Designing a minibinder against hydroxypyruvate isomerase

The binder covers a patch of bacterial hydroxypyruvate isomerase made mostly of loops, with a short stretch of helix at one edge. Exposed prolines, valines and a tyrosine offer packing surfaces, while aspartates and an arginine supply charge.

Target sequence: MSRTAPLSVNVELLFREAGDDLGERIRAAADHGIGTVEIWSHSDKDLDGIRKALDATGSSLRTLLVEGRLTLADARTREEFLGHVRAAAEAAVRLGCTRIVTGSGVGLPYMKRAVQHSVVVDALKAGAEIAAAHGVTILLENLNTRVDHPGTLFDTTAECLAAVRAVGSPGLALLYDVYHSLQMGEAPERELAGSVEYVSHVQIADLPDRTEPGTGTVDWAAQLRTLRSLGYDGPIGLEYQPTTDSRTSLRAIEAIAAAL

The starting minibinder has 92 residues: MSRKEKIKKLAEMIQDYKEGVEGFPKFVEETSKKIRDLVAAGELKLAWKWFIYFEFVTAHSFKHFLHELADMDKLFGDLLGEKPSGQVLPYL

Its second helix makes most of the contacts, with a little help from the first. All structures and binding outcomes here come from computation, and none has been measured. Each round changes the current lead, initially the starting design, and is compared with it.

1. The first changes are E19N and F24Y in helix 1 and F65V in helix 2. Glu19 has no lasting target contact, Phe24 grazes target Pro109, and Phe65 rests on target Tyr110. The variant ranks far worse, and the model cannot place it reliably. Losing an aromatic partner for Tyr110 may contribute, though the changes cannot be separated.

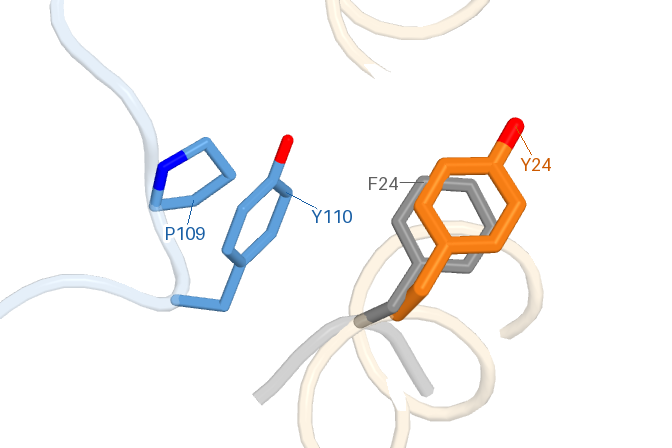
F24Y near target Pro109 and Tyr110, with the old side chain gray, the new one orange and target residues blue. Only one of the repeated predictions is pictured each time, with dashes for its possible hydrogen bonds; the text goes by what most predictions agree on, which may be fewer bonds.

2. Next come F27V, S61K and D71S. Phe27 lies against target Pro109, Ser61 sits against target Tyr110, and binder Asp71 forms a salt bridge with target Arg76. Together they are predicted to be very damaging, leaving no dependable binding geometry. A long lysine may crowd Tyr110, and serine cannot replace the aspartate's charge.

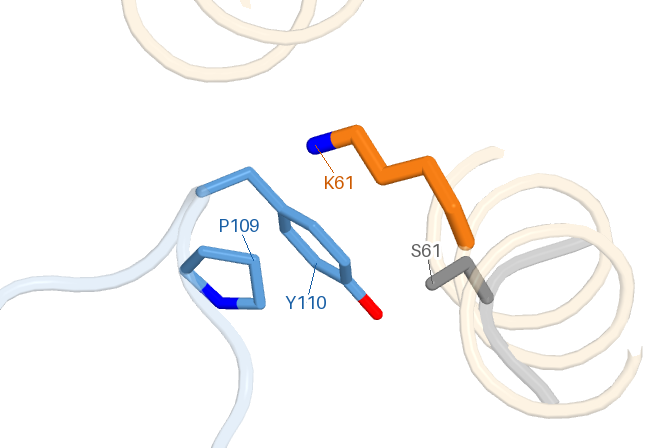
S61K beside target Pro109 and Tyr110.

3. This round combines G20A, F27W and Y53N. Gly20 skims target Pro109 and Tyr110, Phe27 meets Pro109, and Tyr53 covers target Val106, Pro150 and Gly151. The design ranks better and becomes the current lead. Ala20 now packs against Tyr110, Trp27 keeps the Pro109 contact, and Asn53 touches Pro150 and hydrogen-bonds to its backbone. Elsewhere, binder Phe24 settles on Pro109, Phe56 reaches target Arg69, and Glu68 pairs with target Arg76, while His64 loses its hydrogen bond to that arginine. The added methyl group and backbone bond are both plausible sources of the gain.

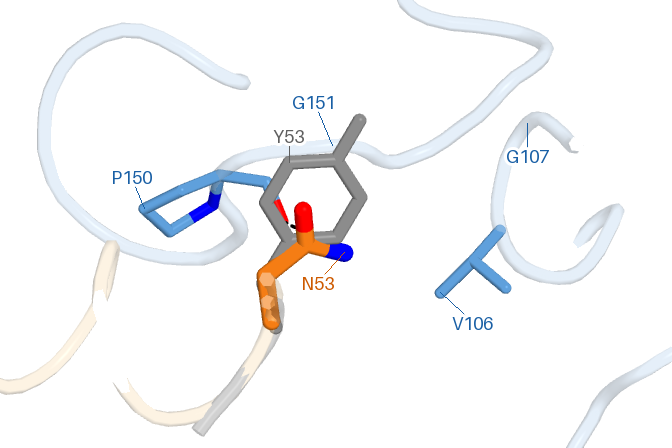
Y53N among target Val106, Gly107, Pro150 and Gly151.

4. F24Q, N53D and F56W alter the phenylalanine on target Pro109, the asparagine bonded to target Pro150, and the ring lying across target Arg69, Thr71 and Val106. The result ranks far worse, with no trustworthy placement. Aspartate cannot donate a hydrogen bond to a backbone carbonyl as asparagine can, which is one possible cause.

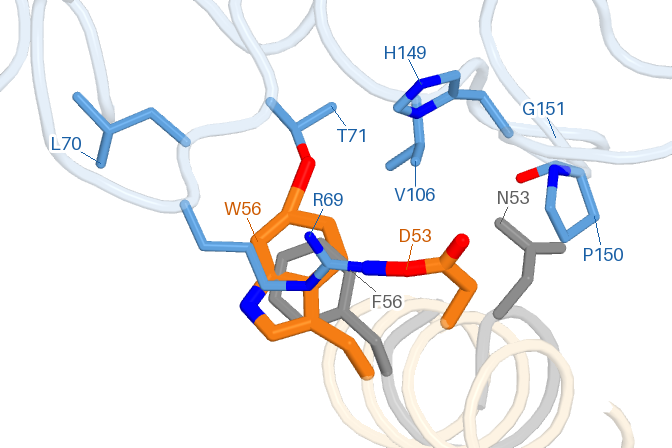
F56W and N53D with target Arg69, Thr71, Val106 and Pro150.

5. A20V, V57I and F65S follow. Ala20 and Phe65 both touch target Tyr110, and Val57 nestles against target Val106 and Pro109. The set is predicted to be severely damaging, and the binder's position becomes uncertain. Larger branched side chains may overfill close contacts just as Tyr110 loses a neighbouring ring.

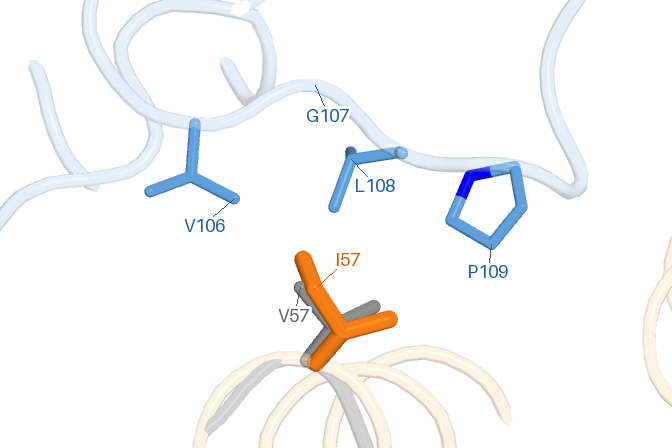
V57I beside target Val106, Gly107, Leu108 and Pro109.

6. F56L, H60E and H64D all fall in helix 2. Phe56 spans target Arg69, Thr71 and Val106, His60 hydrogen-bonds to target Asp74 and Tyr110, and His64 leans on Tyr110. This variant ranks far below the current lead and yields no reliable complex. Acidic groups near Asp74 probably bring repulsion where histidine offered a hydrogen bond.

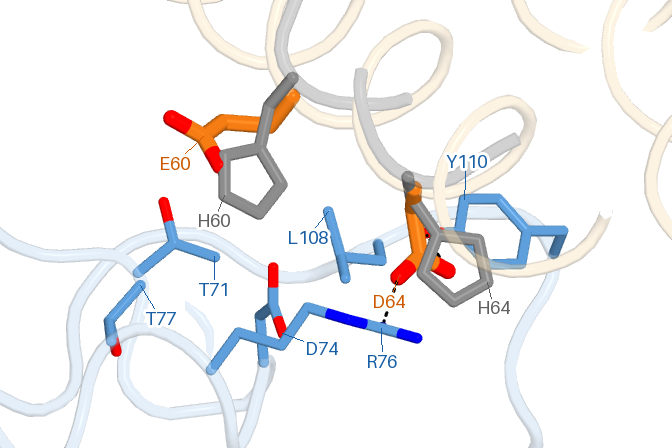
H60E and H64D near target Asp74, Arg76 and Tyr110.

7. The changes are K49Y, S61V and H64M. Lys49 bonds to the backbone of target Val147, pairs with Asp148 and touches Pro150, while Ser61 and His64 contact target Tyr110. The prediction is heavily damaging, with no settled placement. Tyrosine cannot form the salt bridge, and valine may be too bulky at position 61.

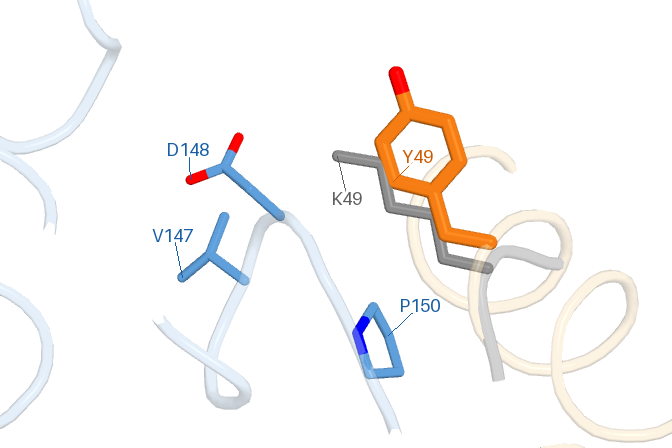
K49Y with target Val147, Asp148 and Pro150.

8. P25L in helix 1, K74E in helix 2 and K83E in a loop replace binder residues that make no persistent target contact. The combination is predicted to be advantageous and becomes the current lead. The new side chains also stay off the target, although binder His64 regains its bond to target Arg76 and Phe24 loosens from target Pro109. Removing a helical proline or shifting the net charge might help indirectly.

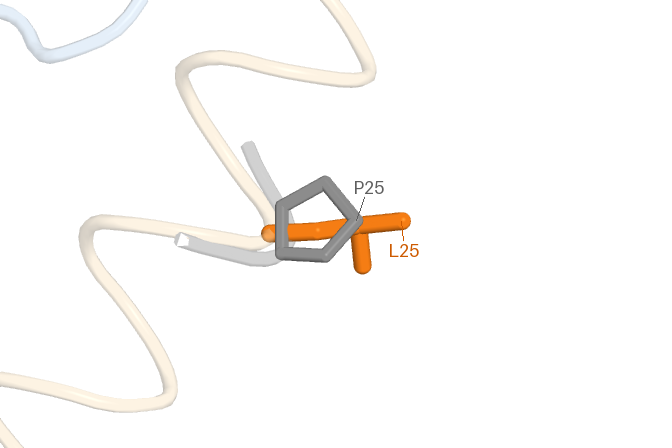
P25L, with no target residue close enough to draw.

9. In F56N, F65V and D71R, the outgoing Phe56 rests on target Arg69, Thr71 and Val106, Phe65 now only brushes target Tyr110, and binder Asp71 pairs with target Arg76. The design ranks far worse. Asn56 scarcely reaches Thr71 and Val106, and Val65 and Arg71 hold no lasting contact. Binder His64 and His67 also let go of Arg76, and His60 stops packing on Tyr110. Lost hydrophobic cover and a reversed charge are likely causes.

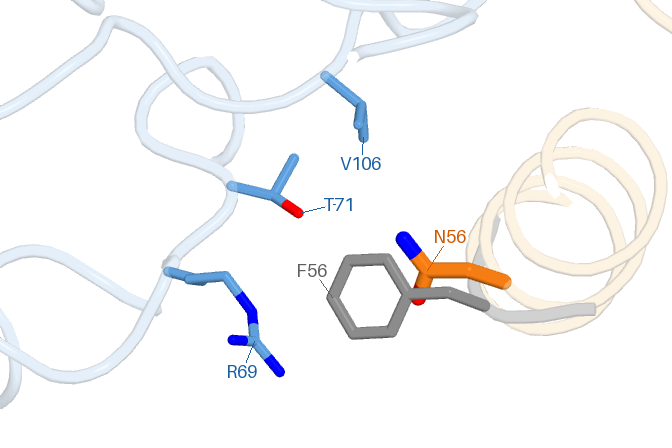
F56N near target Arg69, Thr71 and Val106.

10. W27S, K49R and Q87L change the tryptophan on target Pro109, the lysine engaging target Val147, Asp148 and Pro150, and a loop residue off the interface. They are predicted to be tolerated, ranking about level, and the current lead stays. Ser27 still touches Pro109, while Arg49 keeps the Val147 backbone bond and Pro150 contact but loses the salt bridge. Neither a large ring at 27 nor that bridge seems indispensable in this combination.

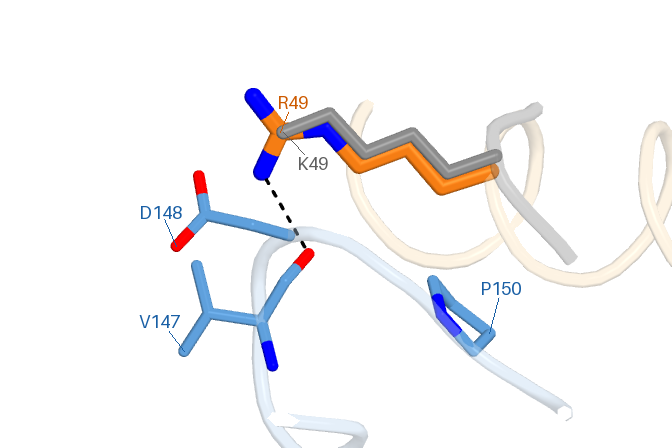
K49R with target Val147, Asp148 and Pro150.

11. Consider F24Y, F56W and E68F. Phe24 grazes target Pro109, Phe56 covers target Arg69, Thr71 and Val106, and Glu68 pairs with target Arg76. The variant ranks worse. Tyr24 and Trp56 reproduce the old contacts, but Phe68 hardly reaches Arg76, so the missing salt bridge is the most visible suspect.

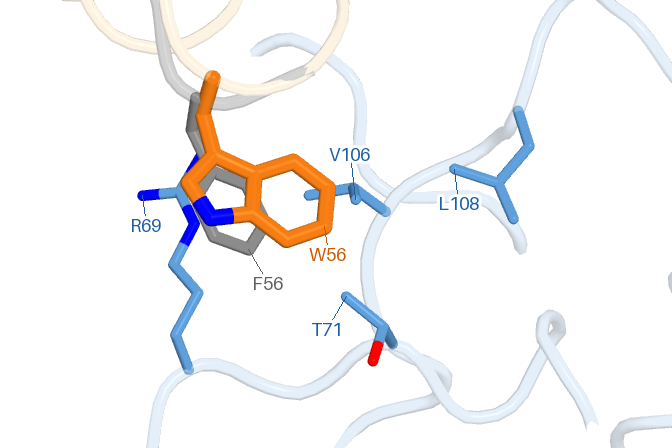
F56W with target Arg69, Thr71, Val106 and Leu108.

12. A20I, F24V and H67E replace the alanine on target Tyr110, the phenylalanine near target Pro109, and the histidine against target Arg76. The changes are predicted to be damaging. Yet Ile20 and Val24 both pack against Tyr110, and Glu67 adds a salt bridge to Arg76. These contacts do not account for the decline.

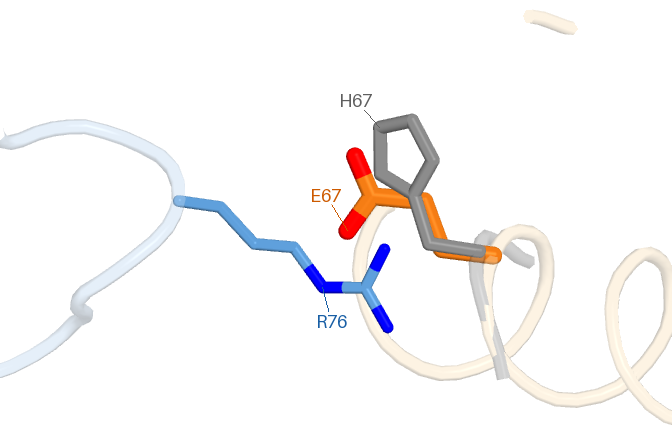
H67E beside target Arg76.

13. K49Y and H67E return alongside S61I. Lys49 holds target Val147, Asp148 and Pro150, Ser61 meets target Tyr110, and His67 lies on target Arg76. This design ranks much worse. Tyr49 still packs but loses the backbone bond and salt bridge, and Glu67 pairs with Arg76 while approaching the like charge of target Asp74. Ile61 touches both Pro109 and Tyr110, perhaps displacing its neighbours, since binder His60 stops packing on Tyr110 and His64 loses its Arg76 bond.

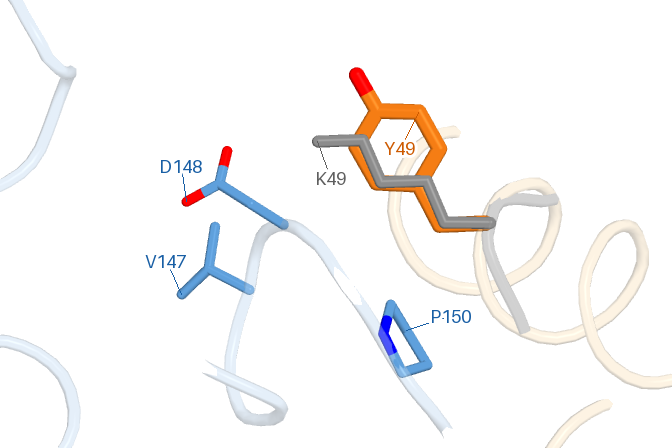
K49Y beside target Val147, Asp148 and Pro150.

14. I7E and T31E in helix 1 join Q87L in the loop, all at positions without stable target contact. The design ranks better and takes over as the current lead. The new residues remain off the target, while binder Phe56 shifts from target Arg69 to Leu70 and His60 stops packing on target Tyr110. The contacts offer no clear explanation, so the effect may be indirect.

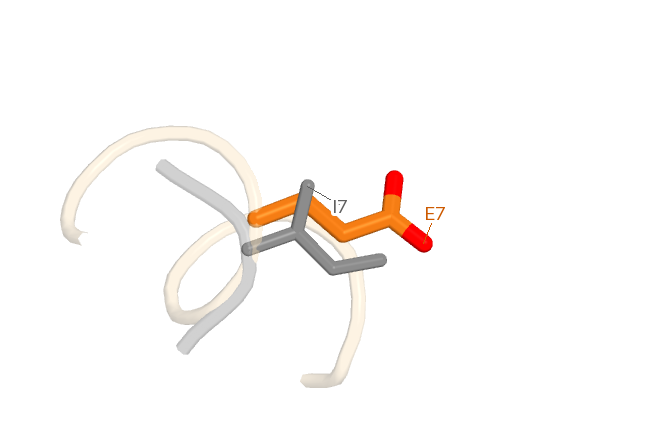
I7E, with no target residue near enough to show.

15. G23S, L46I and S61Y alter a glycine skimming target Pro109, a leucine on target Val147, and the serine against target Tyr110. They are predicted to be strongly damaging. Ser23 and Ile46 make only glancing contacts, and Tyr61 lies on Pro109 and Tyr110. Meanwhile binder Ala20 leaves Tyr110, Val57 leaves target Val106, and His60 loses its bond to target Asp74, suggesting that the larger ring props the interface open.

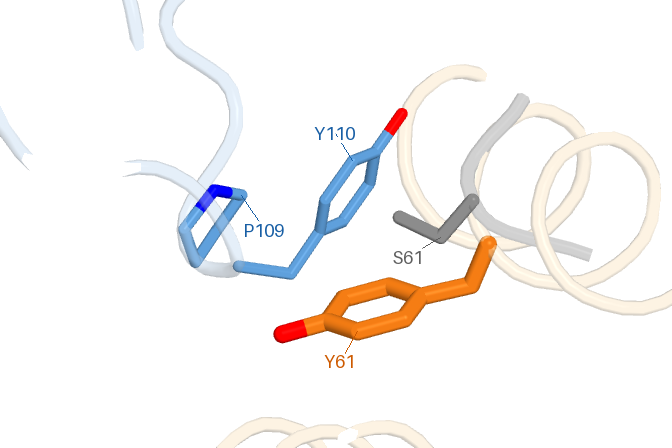
S61Y against target Pro109 and Tyr110.

The best design is the one from round 14. It carries G20A, F27W, Y53N, P25L, K74E, K83E, I7E, T31E and Q87L, ranks far better than the start, and has a confidently predicted interface.

Final sequence: MSRKEKEKKLAEMIQDYKEAVEGFLKWVEEESKKIRDLVAAGELKLAWKWFINFEFVTAHSFKHFLHELADMDELFGDLLGEEPSGLVLPYL

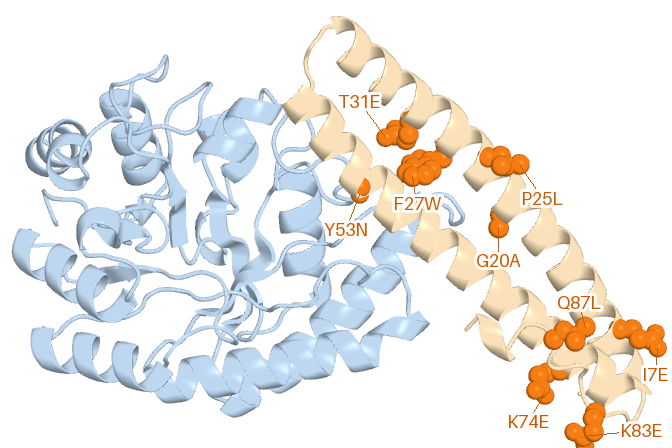
The final complex, with the target pale blue, the binder pale orange and side chains that differ from the start as orange spheres.

Because changes always came in groups, advice on single positions is inference. Around target Pro109 and Tyr110, the predictions favor small binder residues at 20 and 61, valine at 57 and an aromatic ring at 65, with some latitude at 27. They favor Phe56 over target Leu70, Thr71 and Val106, and His60 as a hydrogen-bond partner for target Asp74. Target Arg76 is served by binder His64 and His67 and acidic side chains at 68 and 71. The target loop from Val147 to Pro150 suits binder Leu46, Trp50, Asn53 and a long basic residue at 49.

The predictions argue against enlarging Ser61, replacing Phe24, Phe56 or Phe65, putting tyrosine at 49, removing the acids facing Arg76, or adding negative charge near target Asp74. Extra contacts alone do not ensure a better rank, and positions off the interface are also worth exploring.